Side-chain substitutions in a nanobody designed against a DUF6894 protein

The target was a DUF6894 domain-containing protein from Belnapia.

Target sequence: MPRFFLHVRTDEDLISDPEGSELPDLISAQNEALVGLRQLVADSIRGSRIPVVQQIEIADEVGQILATVRFQDALQSLEADYRR

Starting nanobody, numbered sequentially along the chain: QVQLQESGGGLVMTGGSLRLSCAVSGRLSSRSALAWFRQAPGKEREFVSGMNARFAIAYSADSVKDRFTISRDKTKNTVYLQMNSLKPEDTAVYYCAAARVGLFSFIEDPEDVDYWGQGTQVTVSS

The predicted pose of the binder on its target:
Amino acid sequence: MPRFFLHVRTDEDLISDPEGSELPDLISAQNEALVGLRQLVADSIRGSRIPVVQQIEIADEVGQILATVRFQDALQSLEADYRR
Amino acid sequence: QVQLQESGGGLVMTGGSLRLSCAVSGRLSSRSALAWFRQAPGKEREFVSGMNARFAIAYSADSVKDRFTISRDKTKNTVYLQMNSLKPEDTAVYYCAAARVGLFSFIEDPEDVDYWGQGTQVTVSS
């Protein structure tokens, strides 16, 4: 399985994913990032912390950025689920 | 399994500093969070500071924000809590905690904790 690195972009820094995840394809990596961001959005609404995470930048093993999943994508995904 | 052992507690004067350590035995998964909680006499255990194990993103409760800093040394498998500008209201037993969480999530609720340390007493005198 290919390994994807889900780097965290904040308003100040890019926080590197030191481990990566073995996932079958890029769409699976995008979904993993999206699910994680949706949970972070939900936690921010309920909790006492305010995350500054703007997006996840998905890279391959050589550091090439293959896709970006934004905080706004997680919000839109949550809205789409409510319409079902 | 994961075992947690705190150390570094003790007596300190108001305005002083103290560094707590938590030795982690075993291996935490990349979907783990690490945190410090505290419990004063007659009170419930409350969240102090936490971090996501994979990304090392940290945050602290508002009451200790700017004074306490969580950190980790992966080579020593140790979690730290640096406590500065200590106040008498910081007097409590401090607990190291760990749990499995979502990819970017943290622990804030004691009921979500999977592994607790034994605790270390911190006493801040006037």
């Amino acid at each position: 399985m290919p390994r994807f690195f889900l780097h965290v972009r904040t308003d100040e820094d890019l926080i590197s994913d030191p481990e990566g995840s073995e996932l079958p394809d890029l769409i699976s990596a995008q979904n993993e990032a999206l699910v994680g961001l949706r949970q972070l959005v939900a936690d921010s609404i309920r909790g006492s912390r305010i995350p500054v995470v703007q997006q996840i930048e998905i890279a391959d093993e050589v550091g090439q950025i293959l896709a970006t999943v934004r905080f706004q994508d997680a919000l839109q995904s949550l809205e789409a689920d409510y319409r079902r | 399994q994961v075992q947690l052992q705190e150390s570094g507690g003790g007596l300190v004067m108001t305005g002083g500093s103290l560094r707590l350590s938590c030795a982690v035995s075993g291996r935490l998964s990349s979907r783990s969070a690490l945190a410090w909680f505290r419990q004063a006499p007659g009170k419930e255990r409350e969240f102090v500071s936490g971090m996501n194990a994979r990304f090392a993103i940290a945050y602290s409760a508002d009451s200790v924000k700017d004074r306490f800093t969580i950190s980790r040394d992966k080579t020593k498998n140790t979690v730290y809590l640096q406590m500065n500008s200590l106040k008498p209201e910081d007097t409590a037993v401090y607990y190291c905690a760990a749990a499995r969480v979502g990819l970017f999530s943290f622990i804030e609720d004691p009921e979500d904790v999977d592994y607790w340390g034994q605790g270390t007493q911190v006493t801040v005198s006037s």

All structures and effects on binding were computed, not measured, and reflect how a structure prediction model judged each interface.

1. With aspartate in place of Arg54 (CDR2) and tyrosine in place of Leu103 (CDR3), the complex was predicted to be far looser than the starting baseline. The mutant could not be placed reliably. Arg54 had formed a salt bridge with the target's Asp17 and hydrogen bonds to Gly20 and Ser21, while Leu103 had touched its Glu32. Charge repulsion from Asp17 was a plausible cause, although the tyrosine may have contributed.

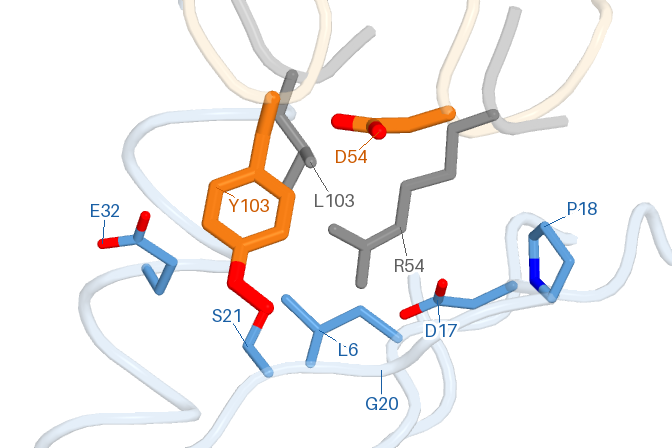
Asp54 and Tyr103 near target Asp17, Gly20, Ser21 and Glu32, with old side chains gray, new ones orange and target residues blue. Each close-up shows one of several predicted models, with close polar atoms joined by dashes; only those that persist from model to model count as bonds in the text.

2. The mutant with aspartate in place of Tyr59, in CDR2, was predicted to bind better and became the baseline. Both side chains lay against the target's Arg49, but a carboxylate could also complement its charge, and later models showed a salt bridge there.

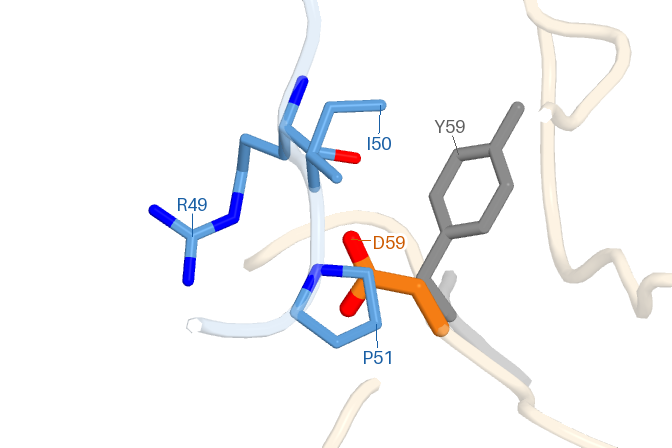
Aspartate in place of Tyr59, beside target Arg49, Ile50 and Pro51.

3. Tryptophan in place of Asp109, in CDR3, improved predicted binding and was carried forward. The aspartate had made no consistent contact, whereas the broad indole ring rested against the target's Arg46, Gly47 and Ser48. This added surface, with a new salt bridge from the binder's Glu111 to Arg46, probably explained the gain.

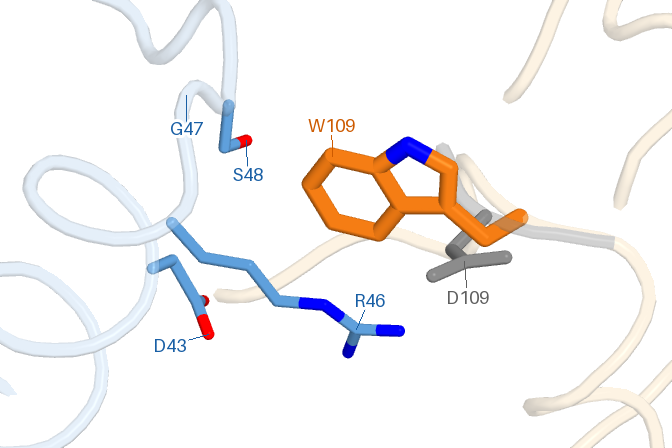
Tryptophan in place of Asp109, with target Arg46, Gly47 and Ser48.

4. For isoleucine in place of Phe55 (CDR2) and tyrosine in place of Phe104 (CDR3), the model expected binding to fall sharply. Ile55 kept contact with the target's Asp17 but lost Val8. Tyr104 lost Ala33 while staying among the target's Val8, Gly36, Leu37, Leu40 and Ile56, a nonpolar setting ill suited to a hydroxyl. Either substitution could have been responsible.

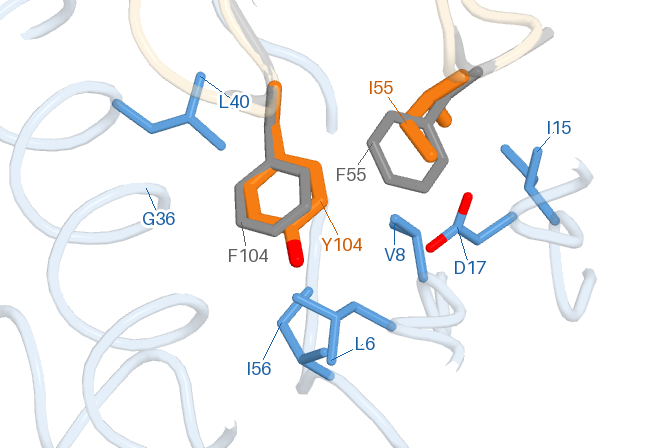
Ile55 and Tyr104, with target Val8, Asp17, Gly36, Leu40 and Ile56.

5. The complex bearing valine in place of Phe55 and arginine in place of Trp109 was likely much looser than the baseline. Val55 touched the target's Val8 and Ile15 but left Asp17, and Arg109 kept none of the tryptophan's contacts, perhaps being repelled by the target's Arg46. The binder shifted, and its Arg54 lost hold of target residues Glu19 to Ser21.

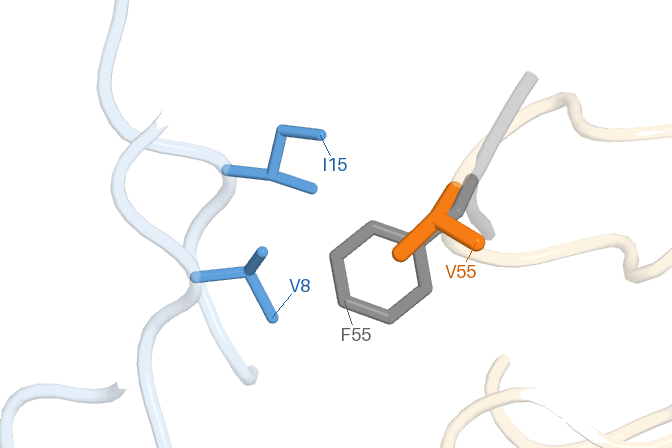
Valine in place of Phe55 near target Val8 and Ile15, with the old binder overlaid on the new pose.

6. Asparagine in place of Ser105, in CDR3, was judged about equivalent in predicted binding and was not adopted. The amide preserved the hydrogen bond to the target's Asp43, added one to the Gln39 backbone and touched Leu40. Small losses at binder residues Phe104, Glu108 and Trp109 may have offset these additions.

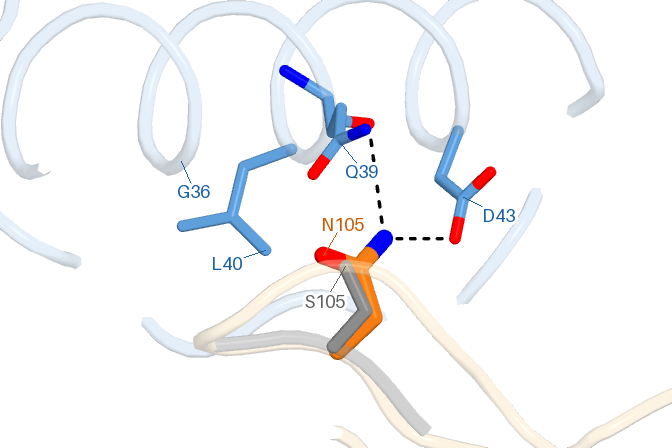
Asparagine in place of Ser105, with target Gln39, Leu40 and Asp43.

7. Introduced together, lysine in place of Arg54 and serine in place of Asp59 impaired predicted binding. Lysine still paired with the target's Asp17 but lacked the broad guanidinium group's contacts with Glu19, Gly20 and Ser21. Serine gave up the salt bridge to Arg49 and only grazed Ile50. The two losses could not be weighed separately.

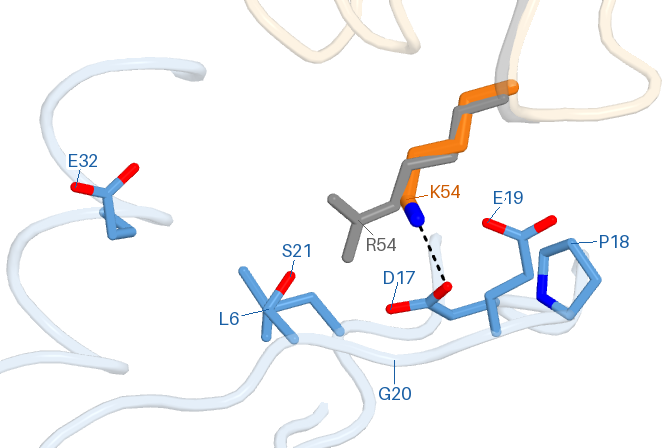
Lysine in place of Arg54, beside the target loop from Asp17 to Ser21.

8. With methionine in place of Leu103 and valine in place of Ser105, binding was expected to drop steeply. Met103 settled against the target's Leu6, which leucine had only brushed. Val105, lacking a hydroxyl, lost the hydrogen bond to Asp43 and found no lasting contact. A nonpolar group near that carboxylate may have been costly, but neither substitution was tested alone.

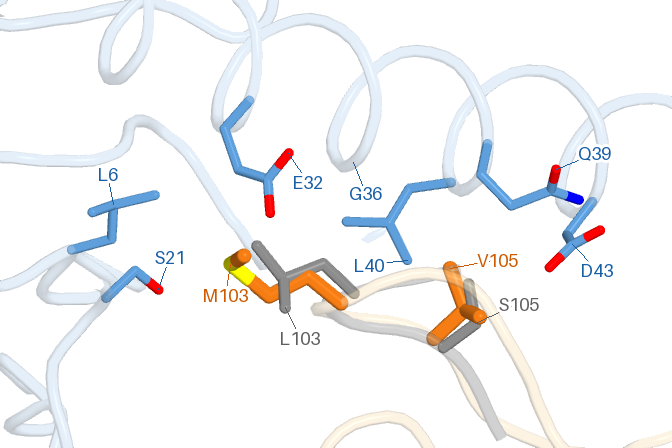
Met103 and Val105, with target Leu6, Glu32, Leu40 and Asp43.

9. The complex with tyrosine in place of Glu108, in CDR3, was likely no different in strength, and the baseline stood. Glutamate had hydrogen-bonded to the target's Ser48 and the Arg49 backbone; the ring instead lay against Asp43 and Arg49. Packing apparently compensated for these bonds, and for the loss of the one between the binder's Ser105 and Asp43.

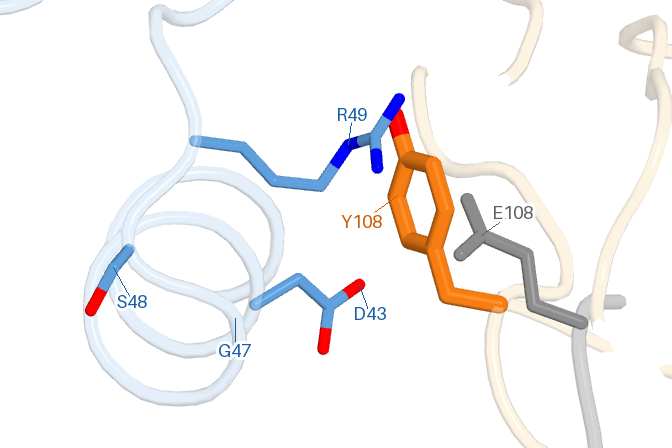
Tyrosine in place of Glu108, with target Asp43, Ser48 and Arg49.

10. The mutant with lysine in place of Arg31 (CDR1) and asparagine in place of Glu108 was predicted to bind better and became the baseline. Lys31 maintained the salt bridge to the target's Glu32. Asn108 kept the bond to the Arg49 backbone and lay against Ser48 and Arg49. The binder's Phe47 and Ser60 also reached Arg49, while contacts with Arg46 were lost, so the gain had no clear single source.

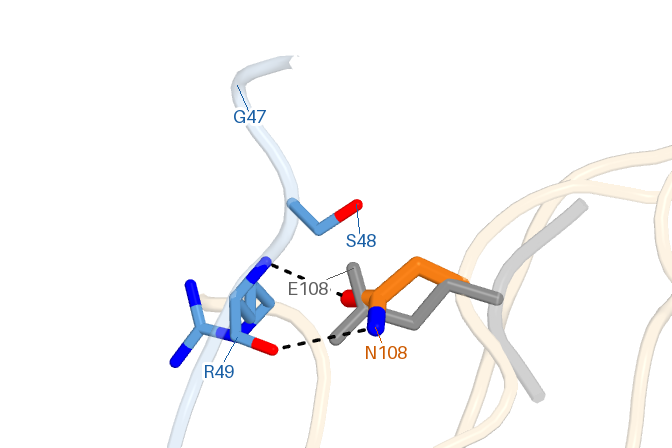
Asparagine in place of Glu108, with target Gly47, Ser48 and Arg49.

11. Leucine in place of Phe106 (CDR3), together with phenylalanine in place of Asn108, improved predicted binding, and both were kept. Leu106 gave up contact with the target's Ile50 and Pro51. Phe108 lost the backbone hydrogen bond but covered Ser48 and Arg49, and the binder's Trp109 regained Arg46. Aromatic packing along this stretch may have outweighed the losses, although neither substitution was isolated.

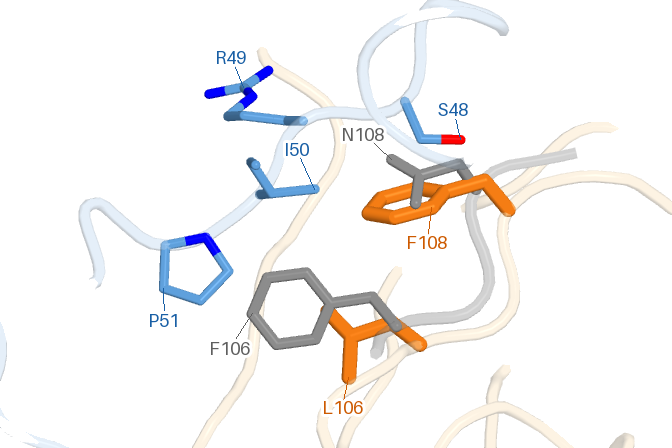
Leu106 and Phe108, beside the target stretch from Ser48 to Pro51.

12. For tryptophan in place of Leu103 and tyrosine in place of Phe108, a large fall in binding was expected. Trp103 lay against the target's Glu32 and Gly36 and hydrogen-bonded to Glu32, but Tyr108 lost Ser48. The binder's Asp62 lost its salt bridge to Arg49, and its Arg54 contacts were rearranged. Since tyrosine had been tolerated at 108 in an earlier baseline, the bulky indole was the likelier, though unproven, cause.

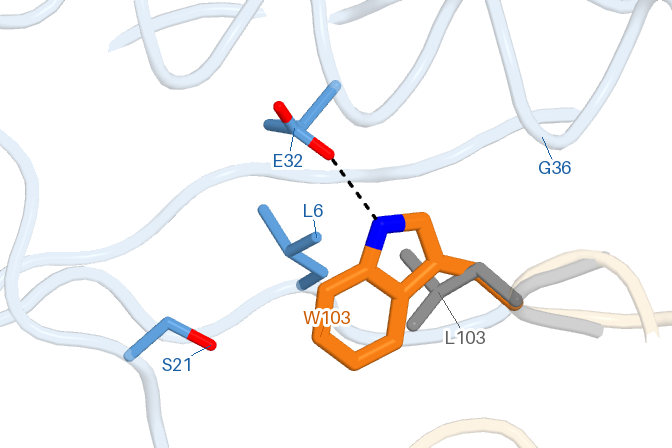
Tryptophan in place of Leu103, with target Leu6, Glu32 and Gly36.

13. With isoleucine in place of Leu103, the complex was likely about as tight as the baseline, which was retained. Leucine had only skimmed the target's Leu6, Glu32 and Gly36, and isoleucine rested against Glu32. This peripheral position seemed to accept either isomer.

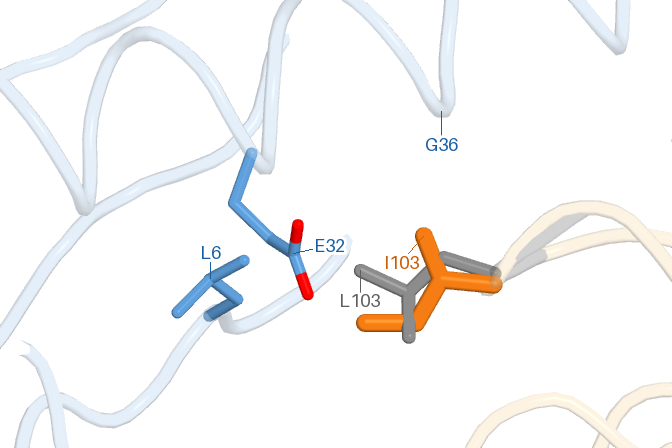
Isoleucine in place of Leu103, with target Leu6, Glu32 and Gly36.

14. The mutant with glycine in place of Arg54 was predicted to bind far worse and yielded no dependable binding geometry. Glycine offered nothing to replace arginine's contacts with the target's Asp17, Glu19, Gly20 and Ser21. As the only substitution, it gave the clearest evidence that this arginine anchored the modelled interface.

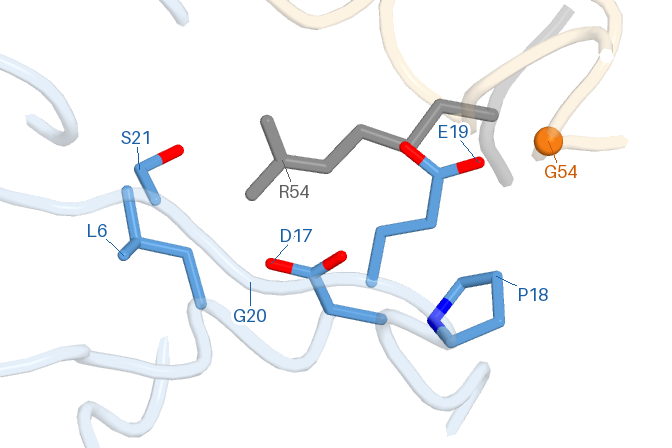
Glycine in place of Arg54, beside the target loop from Asp17 to Ser21.

15. Histidine in place of Asp112, in CDR3, impaired predicted binding. The salt bridge to the target's Arg46 gave way to a glancing contact, and the binder's Trp109 lost both Arg46 and its hydrogen bond to Ser48. The carboxylate may have held Arg46 in position for the indole.

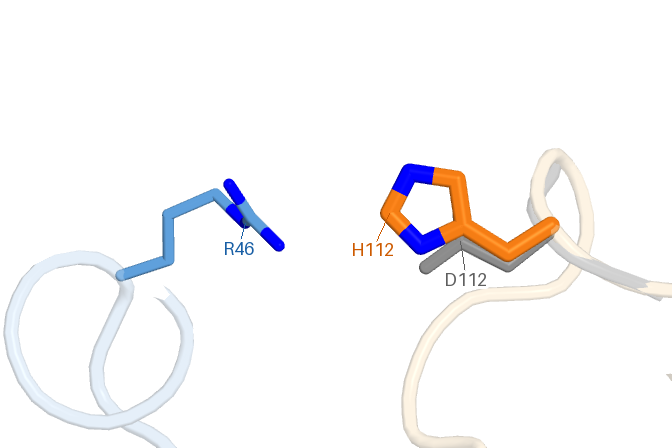
Histidine in place of Asp112, near target Arg46.

16. With tyrosine restored in place of Asp59, the model expected binding to fall. The ring touched the target's Arg49 but could not form the salt bridge, and the binder's Lys74 lost its pairing with Glu19. This agreed with the second mutant in suggesting that charge mattered more here than bulk.

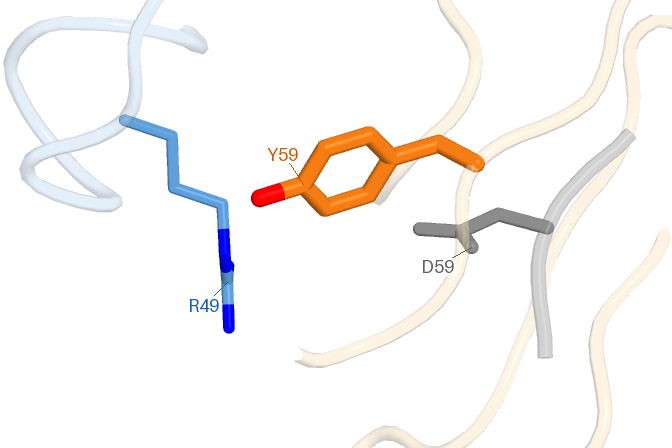
Tyrosine in place of Asp59, near target Arg49.

The best design was mutant 11, which carried Lys31, Asp59, Leu106, Phe108 and Trp109. Its interface was modelled with confidence, and it was predicted to bind far better than the starting nanobody.

Final sequence: QVQLQESGGGLVMTGGSLRLSCAVSGRLSSKSALAWFRQAPGKEREFVSGMNARFAIADSADSVKDRFTISRDKTKNTVYLQMNSLKPEDTAVYYCAAARVGLFSLIFWPEDVDYWGQGTQVTVSS

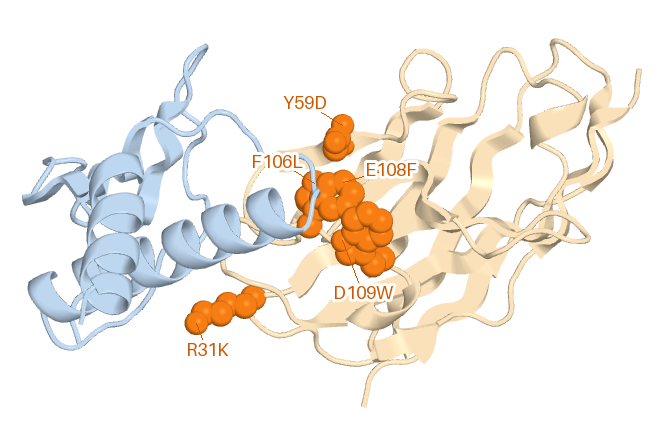
The final complex, with the target pale blue, the binder pale orange and side chains differing from the start as orange spheres.

Overall, the predictions favored a nonpolar core flanked by complementary charges. At the core, the binder's Phe104 lay among the target's Val8, Leu37, Leu40 and Ile56, with Phe55 also on Val8; both rings seemed worth keeping, although they were changed only in double mutants. On one side, the target's acidic loop from Asp17 to Ser21 called for arginine at binder position 54, and either arginine or lysine at 31 paired with its Glu32. On the other, the target's Arg49 and Arg46 favored aspartates at 59 and 112, with tryptophan at 109 and room for phenylalanine at 108. Serine or asparagine suited 105, facing the target's Asp43, and leucine or isoleucine suited 103. The predictions argued against removing Arg54 or either aspartate and, less certainly, against larger residues at 103, a hydroxyl at 104, valine at 105 and positive charge at 109.